# Tuning a minibinder against pseudouridine synthase

The binder covers a patch of pseudouridine synthase from Pseudomonadota where the face of a β-sheet meets neighbouring loops. The strands carry a mix of nonpolar and polar side chains, and the loops are rich in arginine and glycine.

Target sequence: MEATEKVQKLLARAGLGSRREMESIISEGRVSVNGAIIDLGARATEKDKVRVDGKIISIPKQDAMVRRVVAYNKPEGEVCTRKDPEGRKTVFDVLPNPGKGRWIAIGRLDLNTAGLLLFTNDGELANRLMHPSYELEREYAVRVNGEVTEDTLKSLRSGVALEDGMAHFDKIRHSGGEGFNQWYHVTLKEGRNREVRRLWEAVGCQVSRLIRVRYGMVTLERGLRRGAWLELEPKAVAEIEKNVGLSPSARSFKRTTDSTKQRKKQFKYKSKKPSTRRTRR

Starting binder, 89 residues: MLKLKFTSKEELKEFIKNNEEFKELFKDYDDDYIKDLVEEFFEFYEEYKEEGKLSDKNIKEFLDDFAYMNMIIYGLMYEVMKDSFVPEE

Predicted structure:
């Protein structure tokens, strides 16, 4: 028998209002559980079918952690490990306090790769966002050194052999530059090790700068400065959850790291930057 | 070699706030955002300067790279700021 709780508590956890407001709605006969109108004092679980005014209410699990997602604009020179044996600054050094749990990086960016890196406190969400079956797009801005011809682009679009199998870009768009140094936007639906760099290398080119600008639904916005982070609003997290087939988690109006405390156009960079010497590709 | 003609971060900040293309680009951003952008620009500038890369041949790359890193329209930084660099003497 699963643990039960008062229905007004379940409804408040689902975000419909305060417990007092839910008690009023229950007293008005507007709430049913498994097809039966209930009175105050009725108890249910999140697995029961709870309706308010005839509409099914999605109840988060009682012990569900509130899912949180942080977008970080990673500078070059930071590593994606929690603890670096060489003492280099890590991406985890600058993130807000996760509260319960730990931040889990969604994928990785190489030392020399900059741009959008997502974090979540929820292992299931992280797994779904990384799992190949969801085919989430990763988009990069890439500075390419080398001769890029139509045959080069055709090969990159149709497929080239890499050490770990055939790979291709789903999209390639020229976005700037001339001569041997050109900017491209490229899109992949997977995240193999150094895949963008290896694809360009396979056609005789070198990548001198690599910036991830989008991961799935999340785009690196101009307001998110290099080395800064932004916690996504609950509404944005819900869209991400829906995109990967997850039920909404428990929601609260106040989390350990309140995203509304970030300035609008959130550009606070708290970590001490190393010397600003640019890294080579 | 070239050098930036602005002698202080405040001068560059005022240039950005008064330039028509930058005003439209940053219209929704506060003074702290612009201050941080200027700080990053000077860090990037000093890096190129230390590496000996502030030349006529490299200044476009510098400005384009800064633009890309800050999601500024490609070419805009160069077009607006190419004349903000003068010969070093």
């Amino acid at each position: 028998m699963e643990a039960t709780e008062k229905v007004q508590k379940l409804l408040a956890r689902a975000g419909l209002g305060s417990r007092r407001e839910m008690e009023s709605i229950i007293s008005e006969g507007r709430v049913s559980v498994n097809g039966a109108i209930i009175d105050l004092g009725a108890r249910a679980t999140e697995k029961d079918k709870v309706r308010v005014d005839g509409k099914i209410i999605s109840i988060p699990k009682q012990d569900a952690m509130v899912r949180r997602v942080v977008a970080y604009n990673k500078p070059e020179g930071e590593v994606c490990t929690r603890k670096d044996p060489e003492g280099r600054k890590t991406v985890f050094d600058v993130l807000p306090n996760p509260g319960k749990g730990r931040w889990i990086a969604i994928g990785r960016l190489d030392l020399n790769t900059a741009g959008l890196l997502l974090f979540t406190n929820d292992g299931e969400l992280a797994n779904r966002l990384m799992h190949p079956s969801y085919e989430l797009e990763r988009e990069y801005a890439v500075r390419v050194n080398g001769e890029v011809t139509e045959d080069t682009l055709k090969s990159l679009r149709s497929g080239v052999a890499l050490e770990d199998g055939m790979a291709h870009f789903d999209k390639i768009r020229h976005s700037g530059g001339e001569g041997f140094n050109q900017w491209y936007h490229v899109t992949l639906k997977e995240g193999r090790n150094r895949e963008v760099r290896r694809l360009w290398e396979a056609v005789g080119c070198q990548v001198s700068r690599l910036i991830r600008v989008r991961y799935g639904m999340v785009t690196l916005e101009r307001g998110l400065r290099r080395g800064a982070w932004l916690e996504l609003e609950p509404k944005a997290v819900a869209e991400i959850e829906k995109n990967v087939g997850l039920s909404p988690s428990a929601r609260s109006f106040k989390r350990t790291t309140d995203s509304t405390k970030q300035r609008k156009k959130q550009f606070k960079y708290k970590s001490k930057k190393p010397s600003t010497r640019r890294t080579r590709r | 070699m070239l050098k930036l003609k602005f002698t202080s971060k405040e001068e560059l900040k005022e240039f950005i706030k008064n330039n028509e293309e930058f005003k439209e680009l940053f219209k929704d951003y506060d003074d702290d955002y612009i201050k941080d952008l200027v700080e990053e620009f000077f860090e990037f500038y000093e890096e190129y300067k230390e590496e000996g890369k502030l030349s006529d041949k490299n200044i476009k790359e510098f400005l384009d790279d800064f633009a890309y890193m800050n999601m500024i329209i490609y070419g805009l930084m160069y077009e607006v700021m190419k004349d903000s660099f003068v010969p070093e003497e």

Every structure here, and every gain, loss or lack of effect, is a computational estimate rather than a measurement. Each round alters the parent sequence, meaning the best design so far, and is judged against it.

## Round 1: Y to I at position 68

Problem: What happens when a branched aliphatic side chain replaces a tyrosine in binder helix 4?

Solution: The change is predicted to improve binding greatly. The starting design cannot be placed reliably on the target, whereas binder I68 rests against target W183. A compact hydrophobic group probably suits this tryptophan better than a bulky phenol does. The variant becomes the parent sequence.

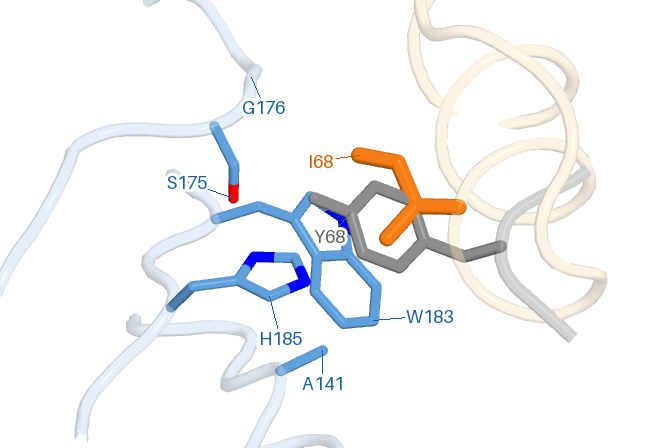
Y to I at position 68 near target W183 and H185, with the old side chain gray, the new one orange and target residues blue. In every panel, a dashed line is a polar contact in that particular model; some don't hold up in repeat predictions, and the text doesn't count them.

## Round 2: I to E at position 68

Problem: How does a carboxylate fare in the same place?

Solution: It is predicted to impair binding. Binder E68 still meets target W183 and adds a hydrogen bond to target H185, but the binder shifts and its M71 leaves target V213. The new bond may not repay the cost of partly burying a charge. I68 stays.

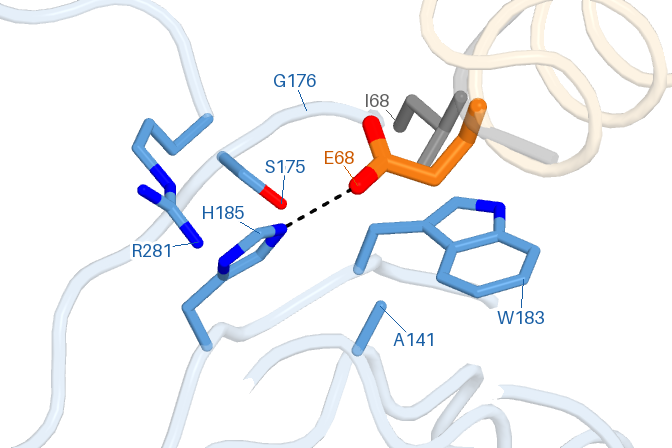
I to E at position 68, beside target W183 and H185.

## Round 3: Y to L at position 29

Problem: What follows from exchanging a ring for leucine in a binder loop?

Solution: Impaired binding is predicted. Binder Y29 lies against target R222 and G223, while leucine reaches only G223. The pose moves, and binder M71 loses target V213. The broad ring, which is retained, likely covers the arginine better.

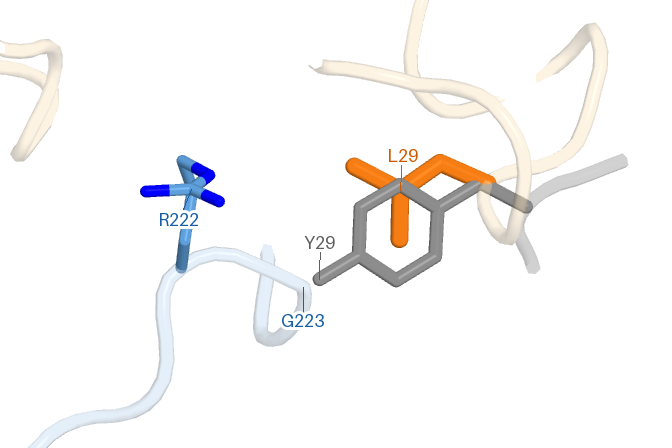
Y to L at position 29, with target R222 and G223.

## Round 4: E to Q at position 39, E to D at position 50, Y to D at position 74

Problem: What do two changes in binder helix 3 and one in helix 5 do together?

Solution: The set is predicted to impair binding and is dropped. Binder positions 39 and 50 make no lasting target contact, before or after. Binder Y74 covers target G176 and G177 and hydrogen-bonds to the G177 backbone, whereas D74 only grazes target S175 and G176. A charge may be unwelcome here, though no change is tested alone.

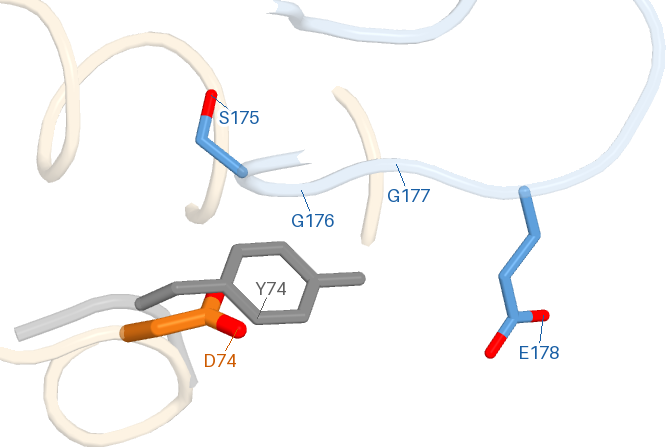
Y to D at position 74, near target S175, G176 and G177.

## Round 5: L to F at position 25

Problem: How does a larger hydrophobic residue in binder helix 2 compare?

Solution: Phenylalanine is predicted to impair binding, so leucine remains. Both touch target R222, but their neighbours respond. Binder M71 gains target E221, while binder Y29 loses target G223, binder Y33 its hydrogen bond to the R222 backbone, and binder L37 its contact with target R225. The extra bulk may nudge these residues out of place.

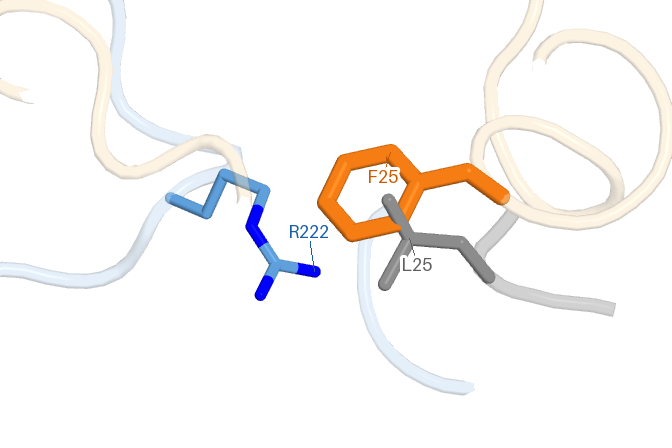
L to F at position 25, next to target R222.

## Round 6: L to Q at position 25

Problem: What about a polar residue closer to leucine in size?

Solution: This change is predicted to impair binding severely and is set aside. Binder L25 leans on target R222, but with glutamine no dependable pose emerges. An amide is plausibly a poor partner for the arginine's hydrocarbon stem.

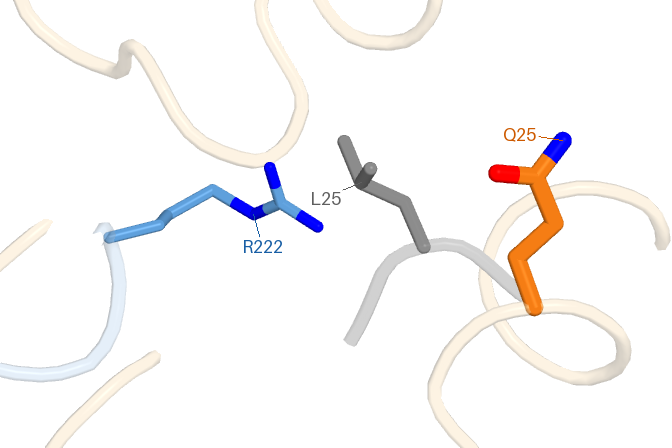
L to Q at position 25, overlaid on the parent's pose beside target R222.

## Round 7: E to Y at position 40, D to E at position 65

Problem: What if an acid in binder helix 3 turns aromatic while one in helix 4 lengthens?

Solution: A large impairment of binding is predicted, and neither change is kept. In the parent sequence, E40 forms salt bridges with target R225 and R226, while D65 pairs with target R143 and hydrogen-bonds to target W183. The variant has no trustworthy placement. Lost charge, altered reach or both could be responsible.

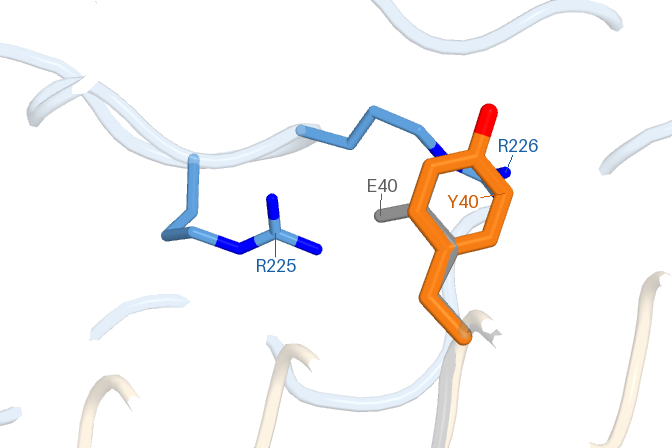
E to Y at position 40, overlaid on the parent's pose near target R225 and R226.

## Round 8: E to D at position 61

Problem: What does shortening an acid in binder helix 4 do?

Solution: Predicted binding is essentially unchanged. Binder D61 keeps the salt bridge to target R143 but lacks glutamate's hydrogen bond to target N181. The pose adjusts, separating binder M69 from target W183. Charge seems to matter more than length here, and the parent sequence keeps E61.

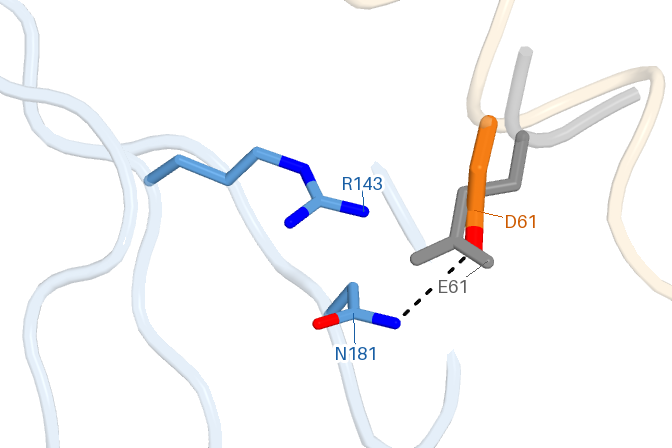
E to D at position 61, with target R143 and N181.

## Round 9: E to D at position 40

Problem: How does the same shortening play out in binder helix 3?

Solution: Here it is predicted to improve binding, and D40 is carried forward. Either acid bridges to target R225 and R226, but the binder resettles and its D65 now presses against target W183. The shorter side chain may allow a closer fit while preserving the charge pairing.

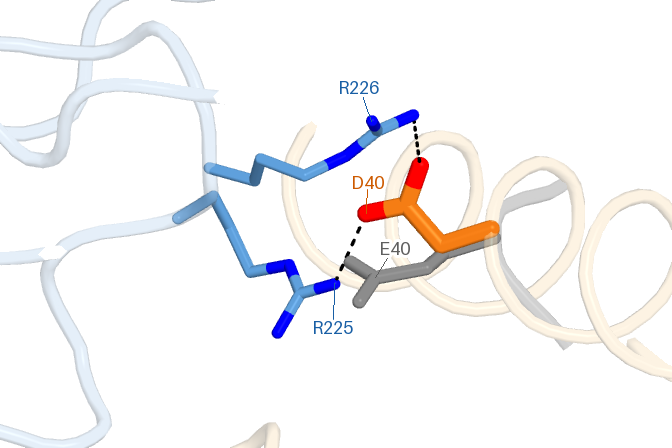
E to D at position 40, beside target R225 and R226.

## Round 10: Y to L at position 29, Y to E at position 33, D to E at position 40

Problem: What results from replacing two binder tyrosines and restoring the longer acid?

Solution: The combination is predicted to impair binding sharply, so the parent sequence stands. Its Y29 and Y33 lie along a target loop, hydrogen-bonding to the backbone at G223 and R222 respectively, and its D40 pairs with target R225 and R226. The variant cannot be positioned with confidence. Losing both tyrosines may release this loop, although the three effects cannot be separated.

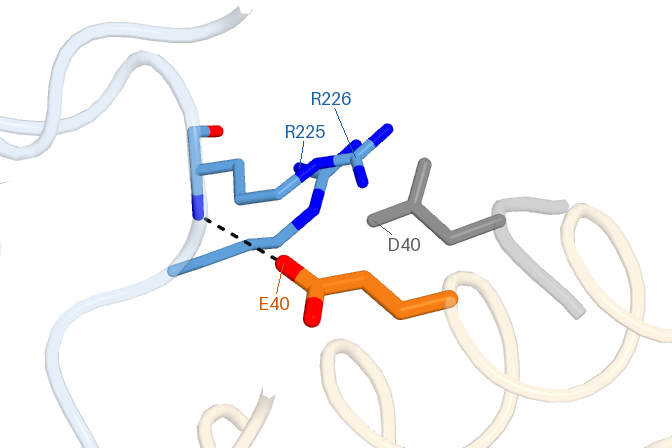
D to E at position 40, with target R225 and R226.

## Round 11: F to K at position 15, I to E at position 68

Problem: How does the binder respond when two hydrophobic residues become charged?

Solution: The pair is predicted to impair binding greatly and is discarded. Binder I68 contacts target W183, F15 in binder helix 1 has no persistent target partner, and the variant lacks a reliable pose. Since E68 alone was milder in an earlier parent sequence, K15 may add harm, perhaps by disturbing the binder's fold.

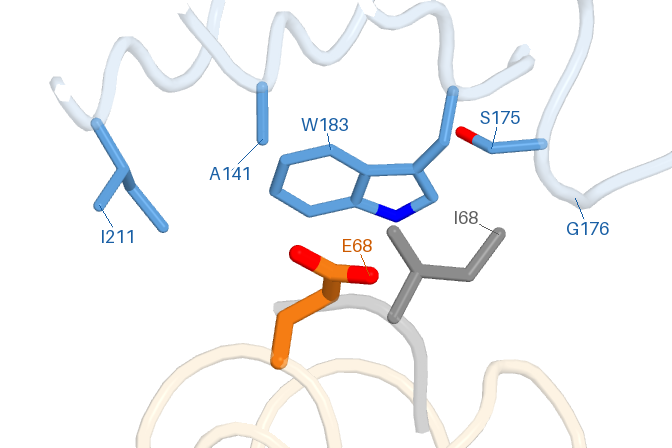
I to E at position 68, near target W183 and I211.

## Round 12: I to P at position 73, Y to V at position 74

Problem: What do proline and valine bring where a binder loop enters helix 5?

Solution: They are predicted to improve binding, and both join the parent sequence. Binder I73 has no regular target contact, while P73 brushes target R222. Binder V74 only skims target S175 and G176, giving up tyrosine's packing on G176 and hydrogen bond to target G177. Binder D40 gains a salt bridge to target K273. Proline may stiffen the loop, but neither change can be credited alone.

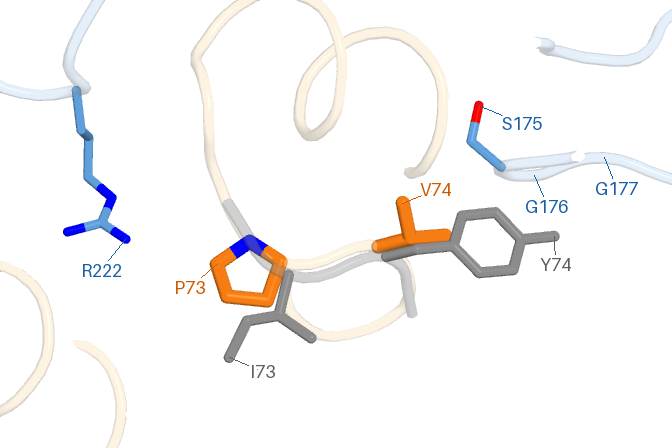
I to P at position 73 and Y to V at position 74, near target S175, G176, G177 and R222.

## Round 13: F to L at position 44, M to L at position 71, D to E at position 83

Problem: What is the effect of three conservative changes spread across the binder?

Solution: Improved binding is predicted, and all three are adopted. In the binder loop, L71 keeps methionine's contacts with target L220 and R222, including a backbone hydrogen bond, and adds target E221. Binder L44 meets target R209 more lightly than F44 does, and binder position 83 still has no steady partner. Binder D36 gains salt bridges to target R225 and K273, though binder K53 approaches the like-charged target R143. The added contacts may outweigh that repulsion, but each change's share is unknown.

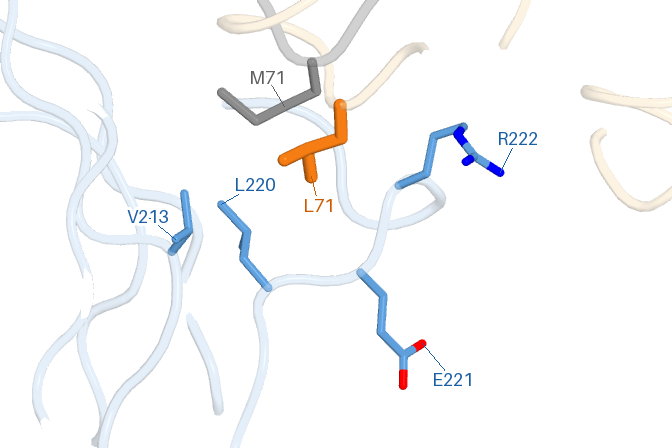
M to L at position 71, with target V213, L220, E221 and R222.

## Round 14: D to W at position 65

Problem: What happens when a large aromatic residue replaces an acid in binder helix 4?

Solution: Tryptophan is predicted to impair binding severely, so D65 stays. Binder W65 touches target E76, A114, W183, R209 and I211, but forfeits the salt bridge to target R143 and the hydrogen bond to W183. As the binder moves, its E47, Y48 and E61 gain contacts, while its Y29 and Y33 lose their hydrogen bonds to the target backbone. Broader packing apparently cannot replace these specific polar pairings.

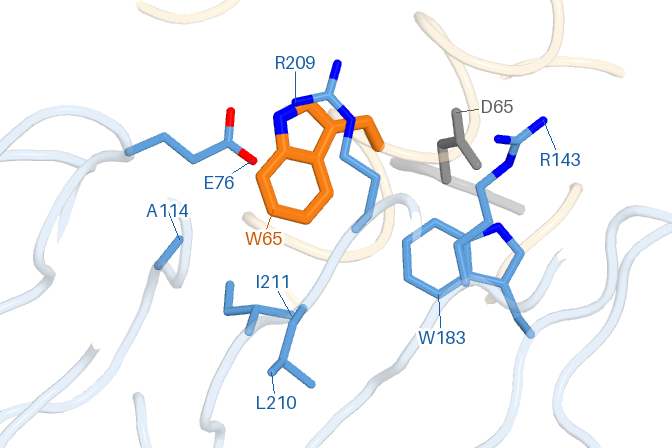
D to W at position 65, among target R143, W183, R209 and I211.

## The resulting design

The best design overall comes from round 13: MLKLKFTSKEELKEFIKNNEEFKELFKDYDDDYIKDLVEDFFELYEEYKEEGKLSDKNIKEFLDDFAIMNLIPVGLMYEVMKESFVPEE

It carries D40, L44, I68, L71, P73, V74 and E83. Its interface is confidently modelled, and its predicted binding is far better than that of the start.

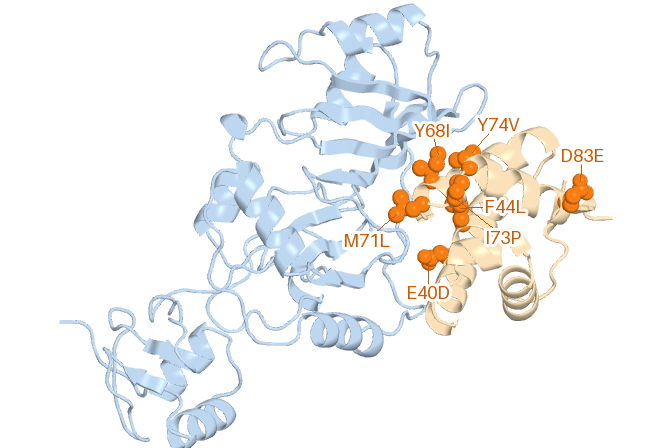
The final complex, with the target pale blue, the binder pale orange and side chains that differ from the start as orange spheres.

## What this target wants from a binder

On the strands, the predictions favor a compact hydrophobic residue at binder position 68 against target W183, aspartate at 65 for target R143, and either acid at 61.

Along the target loop from L220 to R226, they favor leucine at binder position 25, tyrosines at 29 and 33 to bond with the backbone, and a nonpolar residue at 71. Acids at binder positions 36 and 40, preferably aspartate at 40, complement the basic cluster of target R225, R226 and K273.

The predictions argue against tyrosine or glutamate at binder position 68, added bulk or polarity at 25, removing the tyrosines at 29 and 33, and trading interface acids for aromatic rings.